The target is a bacterial DUF2190 family protein, or possibly one domain of it.

Target sequence: MKTFVQVGDILDFIAPAGGVVAGAGYIHGVAFAVAAANAVEGDPYAGIVEGVVSLPKATGAIGEGALVYWDAAAKNVTTTATSNKKIGYATMAQASGDGSVNVKLVPNV

Starting nanobody, numbered sequentially along the chain: EVQLVESGGGLVQAGGSLRLSCVASGIDISGSLNAWYRQPPGNERDWVATIYLGRPFYADSVKGRFTVSRDNAKNTLYLQMNSLEPEDTATYYCWDNLSNIWGQGTLVTVSS

Structure prediction before any mutation:
Amino acid sequence: MKTFVQVGDILDFIAPAGGVVAGAGYIHGVAFAVAAANAVEGDPYAGIVEGVVSLPKATGAIGEGALVYWDAAAKNVTTTATSNKKIGYATMAQASGDGSVNVKLVPNV
Amino acid sequence: EVQLVESGGGLVQAGGSLRLSCVASGIDISGSLNAWYRQPPGNERDWVATIYLGRPFYADSVKGRFTVSRDNAKNTLYLQMNSLEPEDTATYYCWDNLSNIWGQGTLVTVSS
């Protein structure tokens, strides 16, 4: 196929200020990516944009199937939409004090 | 009940090779983001390699020498370490993202 470039579940991004750490989440315009590798600021890195990933969770219960957002300041997942980036939905319920949540990343614009 | 168990560490001379294994039980690691980390003596834990959907990623310090792989039928993550250097001396840990579980670690000592 001459017009196919790649599958698109992992994309190349440029590491922002401070670089990226494997397993952590980063915002690039309308995209949210989980870094597959460490990279220093300005270097390309592979970002996971589809699939299910475990991410740090803000305090507060999250229901199965709940719409979730990335709080870039706190570097964690929340159900609070205001000032946060919509990233997908929780695949299972988490209690208020649980430290992480499994998120199905939903590519959206 | 849910655990990751590393094995295959040991003492090896510089230039040698080791293959580390990380067996998962109680969880299925296929489809998850899996990684190897290492903690050199007296230092912080460093990222080594990641595998996701069959695609491997490596720290610059190990590129060309280490190979990460996963055997989904055996529910096992591997790290093939070639051309080992004294700087590779560390406790090696495997990690599964979906379960957020770490293994107990396996010590690799590379003598000069």

None of these binders has been made or assayed, so every structure and binding effect is a prediction.

The first step changes F57→I in the binder's CDR2, and computed binding goes down sharply. In the parent, the best design so far, F57 rests against the target's I10, A36 and A46. With isoleucine, the nanobody has no reliable placement on the target. Alanines offer a shallow, nonpolar surface, and a flat ring probably covers it better than a shorter, branched side chain can. The parent keeps F57.

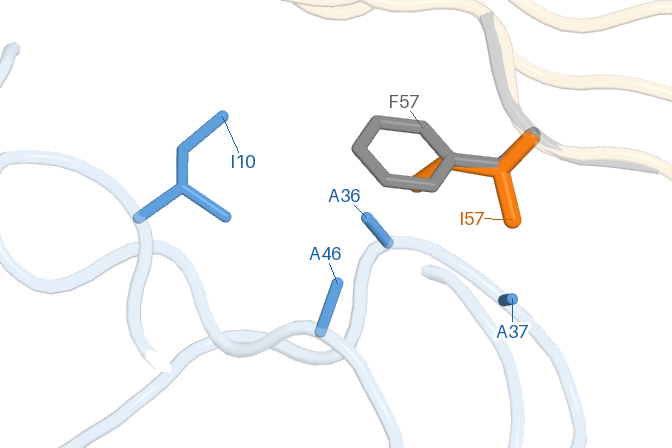
F57→I is laid onto the parent's pose near target I10, A36, A37 and A46, with the old side chain in gray, the new one in orange and target residues in blue. These views use one predicted model apiece and draw its polar contacts as dashes; the text goes by what most predictions agree on, which may be fewer bonds.

The next step, F57→L + N97→G, is predicted to diminish binding greatly. Leucine keeps position 57 hydrophobic but gives up the ring. In CDR3, the binder's N97 lies against target S54 and hydrogen-bonds to its backbone, and glycine has no side chain to do either job. The variant's pose is uncertain, and either change could be responsible. Both are dropped.

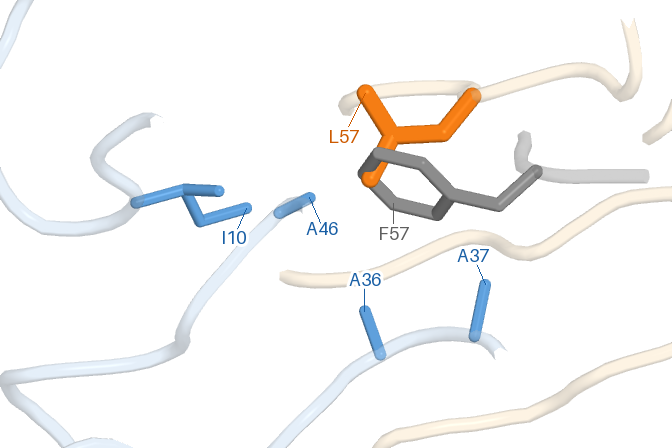
F57→L is shown with target I10, A36, A37 and A46.

Made alone, N97→V is computed to be strongly unfavorable. Valine is close to asparagine in size, but it has no amide with which to bond to the backbone of target S54. No dependable binding mode emerges, which suggests that filling the space is not enough and that the polar group matters. N97 stays.

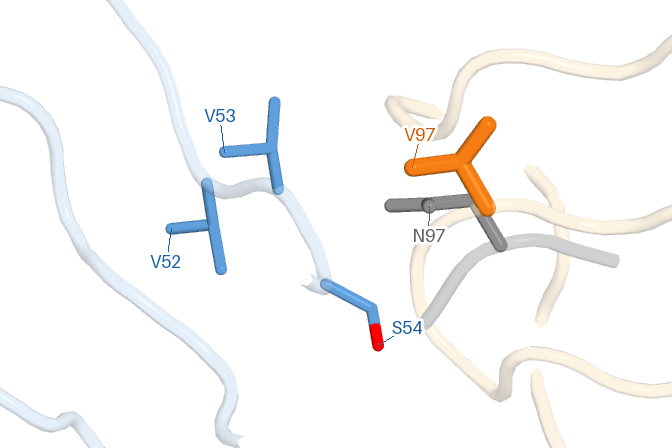
N97→V is shown beside target V52, V53 and S54.

With Y52→L + F57→Y, both in CDR2, computed binding falls steeply. The parent's Y52 does two things: it packs against target I10 and I48, and it hydrogen-bonds to the backbone of target E50. Leucine lacks both the ring and the hydroxyl. Meanwhile, tyrosine at 57 brings a hydroxyl toward a nonpolar patch. The complex is too uncertain to show new contacts, the two effects cannot be separated, and the parent stands.

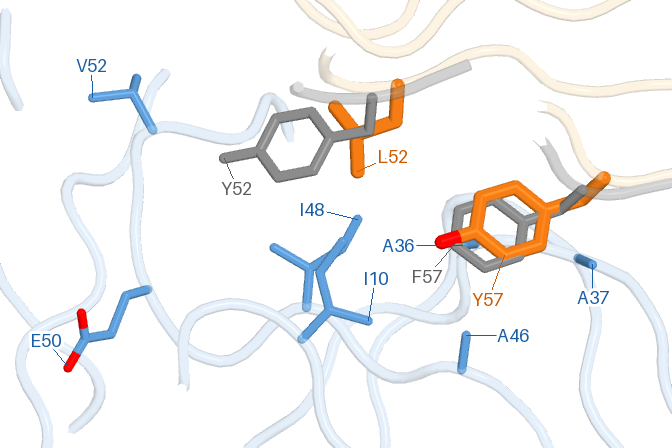
Y52→L + F57→Y is shown with target I10, A36, A46, I48 and E50.

The CDR3 change L98→Y is predicted to diminish binding. The binder's L98 nestles against target V52 and V53, while its backbone hydrogen-bonds to target N102. Tyrosine still touches V52 and now leans on N102, but the V53 contact and the backbone bond disappear. The larger, flatter side chain seems to fit these valines less well, so leucine is retained.

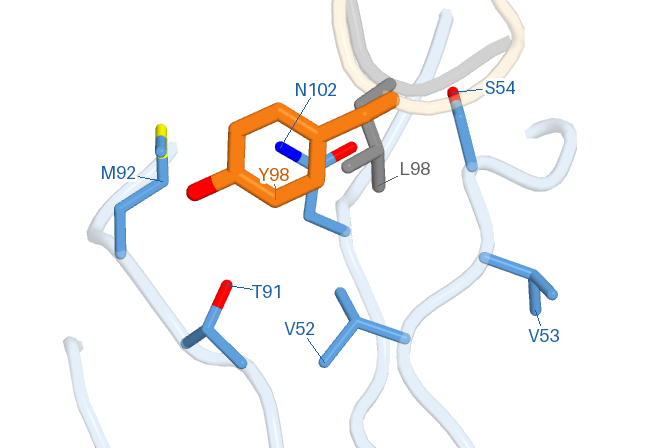
L98→Y is shown among target V52, V53, S54 and N102.

After R55→L in CDR2, computed binding is essentially unchanged. The binder's R55 forms a salt bridge with target D9 and lies along target I10, whereas leucine only grazes I10. That these losses cost so little suggests that this arginine is not a main support. Exposed salt bridges often contribute little, because water already solvates both charges well. With nothing gained, the parent keeps R55.

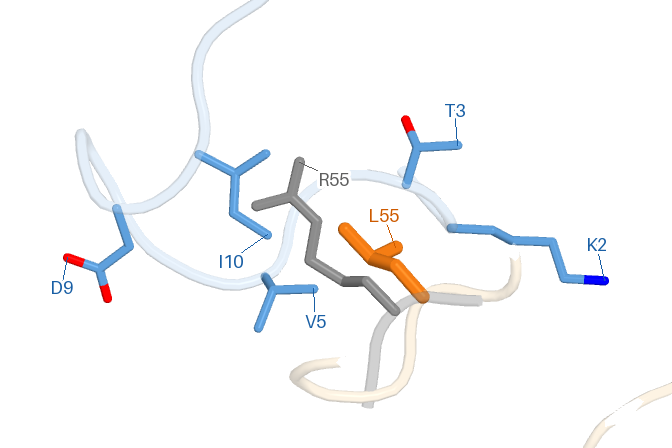
R55→L is shown near target D9 and I10.

The pair N34→L + L53→R is predicted to boost binding. In CDR2, the binder's L53 only brushes target D9, and a hydrocarbon has little to offer a carboxylate. Arginine at the same position forms a salt bridge with it. Position 34, in CDR1, has no lasting contact with the target as either asparagine or leucine. The new bridge is the visible explanation, but L34 might help indirectly through the nanobody's own packing, so the credit belongs to the pair. This variant becomes the parent.

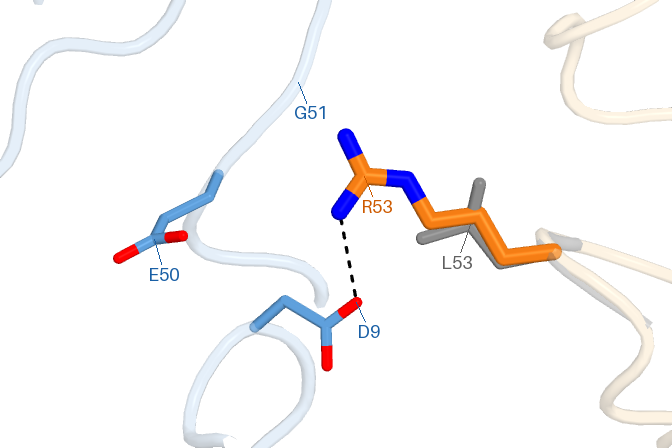
L53→R is shown with target D9, E50 and G51.

On this new parent, F57→E + L98→K is computed to be highly unfavorable. Each change puts a charge where a hydrophobic side chain meets a hydrophobic surface: binder position 57 against target I10, A36 and A46, and position 98 against target V52 and V53. The variant finds no convincing pose. Burying a charge without a partner is costly and could explain trouble at either site. Neither change is kept.

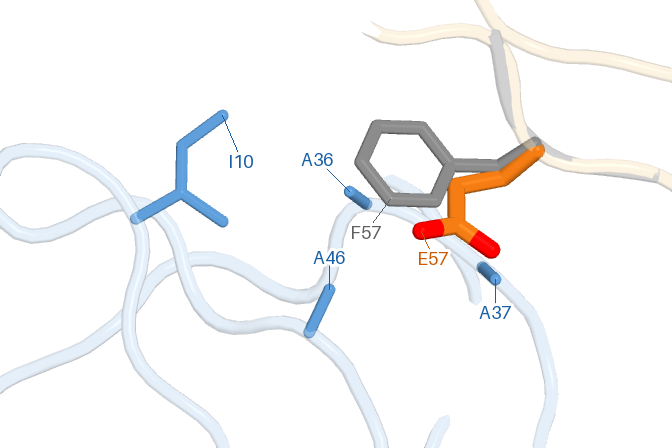
F57→E is overlaid on the parent's pose beside target I10, A36, A37 and A46.

Computed binding drops a long way with Y52→I. Isoleucine holds on to target I10 but loses the tyrosine's contact with I48 and its hydrogen bond to the backbone of E50. The binder's R53 picks up a bond to that same backbone, yet this does not make up the difference. Tyrosine's value therefore seems to lie in combining broad packing with a well-placed hydroxyl, and it remains.

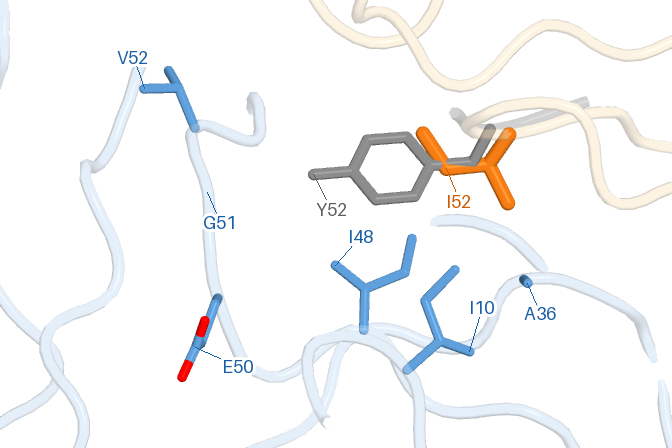
Y52→I is shown with target I10, I48 and E50.

The single change N97→L is predicted to diminish binding severely. Leucine resembles asparagine in shape, branching at the same carbon, but ends in methyl groups that cannot bond to the backbone of target S54. As with valine, no trustworthy pose results. Together, the two substitutions point to the amide as the important feature, and the parent keeps it.

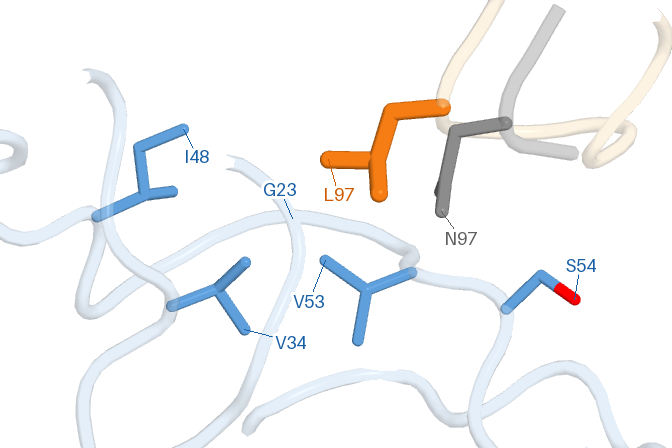
N97→L is shown near target I48, V53 and S54.

For R53→L + L98→P, the computed effect is very unfavorable. Back as leucine, binder position 53 rests on target D9 without a salt bridge. Proline at 98 preserves the backbone hydrogen bond to target N102 but gives up the packing on V52 and V53, and it also restricts the shape of the loop. Elsewhere, the binder's T50 stops packing on target A36. With losses at several sites, no one of them can be assigned the cost, and both changes are discarded.

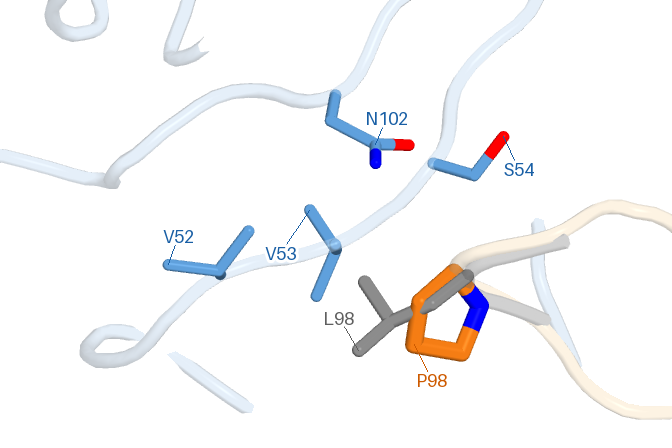
L98→P is shown with target V52, V53, S54 and N102.

Removing a side chain with Y52→G sends computed binding far down. Nothing is left to cover target I10 and I48 or to reach the backbone of E50, and glycine may also loosen CDR2. The nanobody no longer settles into a clear position. This agrees with the isoleucine result, and Y52 is again retained.

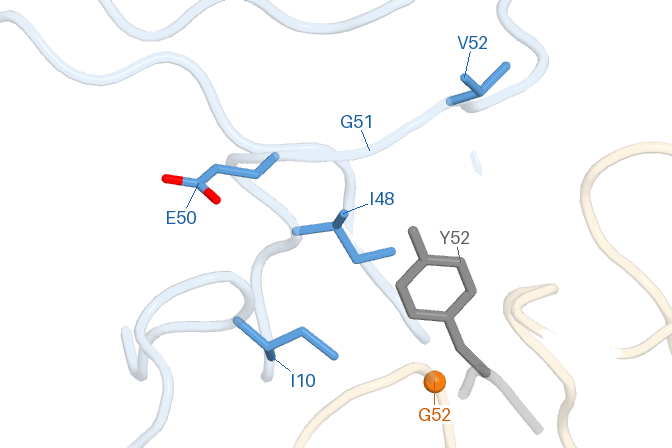
Y52→G is shown beside target I10, I48 and E50.

Combining R53→G + N97→S is predicted to diminish binding by a wide margin. Glycine cannot make the salt bridge to target D9. Serine can form hydrogen bonds, but it is shorter than asparagine and may not reach the backbone of target S54. The pose is unresolved and the changes come together, so this step does not show whether serine alone would be tolerated. The parent is unchanged.

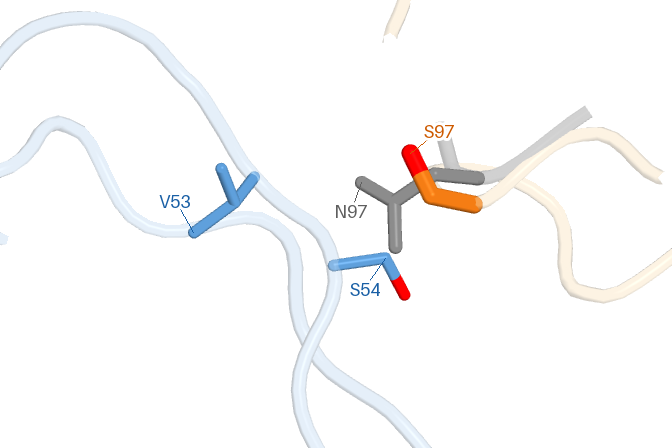
N97→S is placed on the parent's pose next to target V53 and S54.

With N100→Q in CDR3, computed binding goes up. The binder's N100 makes only glancing contact with the target's S54 and S100. Glutamine carries the same amide on a chain one methylene longer, and it packs against S54. No new hydrogen bond appears, so the benefit probably comes from extra reach and a closer fit at this polar spot. The Q100 variant becomes the parent.

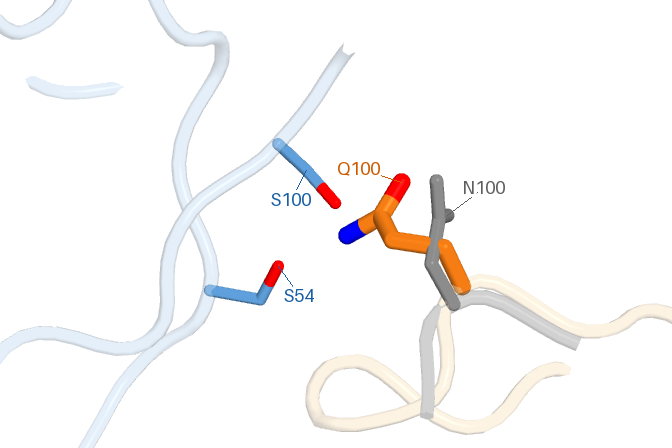
N100→Q is shown with target S54 and S100.

In CDR2, T50→W + R55→S is computed to be deeply unfavorable. The binder's small T50 sits against target A36 and hydrogen-bonds to its backbone. Tryptophan is much bulkier and is unlikely to reproduce that geometry. R55, which in this parent packs on target I10 without bridging to D9, shrinks to serine. No credible pose remains. The earlier tolerance of leucine at 55 makes crowding at 50 the likelier cause, although neither change is tested alone. Both are set aside.

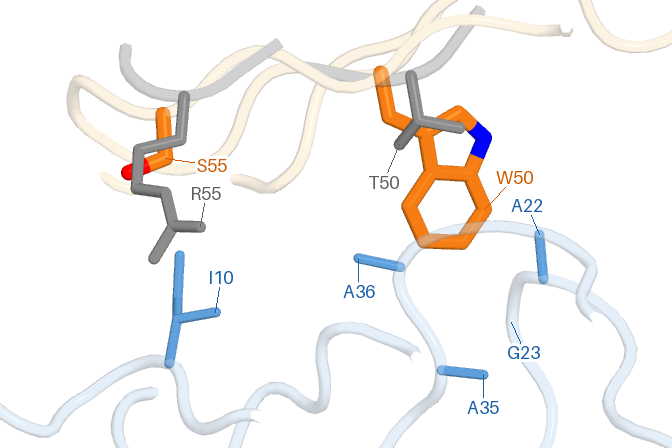
T50→W + R55→S is shown with target I10, A22, G23, A35 and A36.

The step N97→F + L98→M is predicted to diminish binding markedly. Phenylalanine replaces the amide that bonds to the backbone of target S54 with a large nonpolar ring. Methionine keeps position 98 hydrophobic, though it is more flexible than the leucine that packs on target V52 and V53. The placement is again unreliable. The other results at 97 suggest that losing asparagine could be enough to explain this, leaving methionine's own effect unknown. The parent is kept.

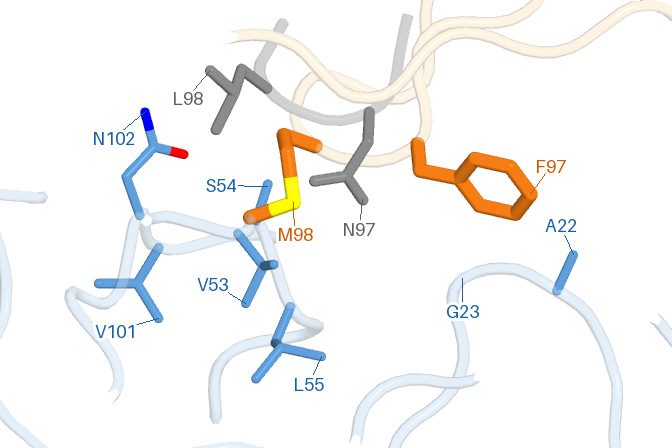
N97→F + L98→M is superimposed on the parent's pose near target V53, S54 and N102.

The best design overall carries N34→L + L53→R + N100→Q. Its predicted binding is far better than that of the starting nanobody, and its modelled interface is moderately confident.

Final sequence: EVQLVESGGGLVQAGGSLRLSCVASGIDISGSLLAWYRQPPGNERDWVATIYRGRPFYADSVKGRFTVSRDNAKNTLYLQMNSLEPEDTATYYCWDNLSQIWGQGTLVTVSS

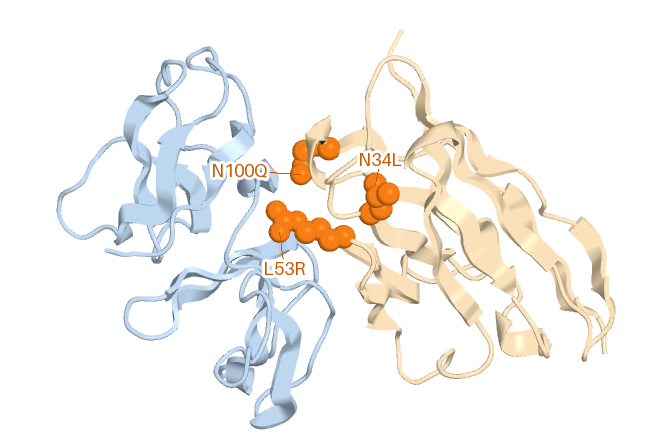
The final complex is shown with the target in pale blue, the binder in pale orange and the side chains that differ from the start as orange spheres.

Against this target, the predictions favor hydrophobic packing anchored by hydrogen bonds to the target's backbone. The binder positions with the clearest support are Y52, whose ring covers target I10 and I48 while its hydroxyl reaches E50; F57, whose ring finally lies on target A36, A37 and A46; and N97, whose amide bonds to target S54. Position 98 favors leucine over tyrosine against target V52 and V53, and a small, polar T50 appears to suit target A36. The binder's L33, on target I48, and framework W47, on target A22, A37 and N38, also belong to the interface but are never varied.

Around this core, the predictions favor glutamine at binder position 100, beside target S54, and arginine at 53, facing target D9, with the caveat that R53 arrives together with L34. Position 55 accepts either arginine or leucine. They argue against giving up the rings at 52 and 57 or putting nonpolar side chains at 97. Less certainly, since the evidence comes from paired changes, they also disfavor charges at 57 and 98, proline at 98 and bulk at 50.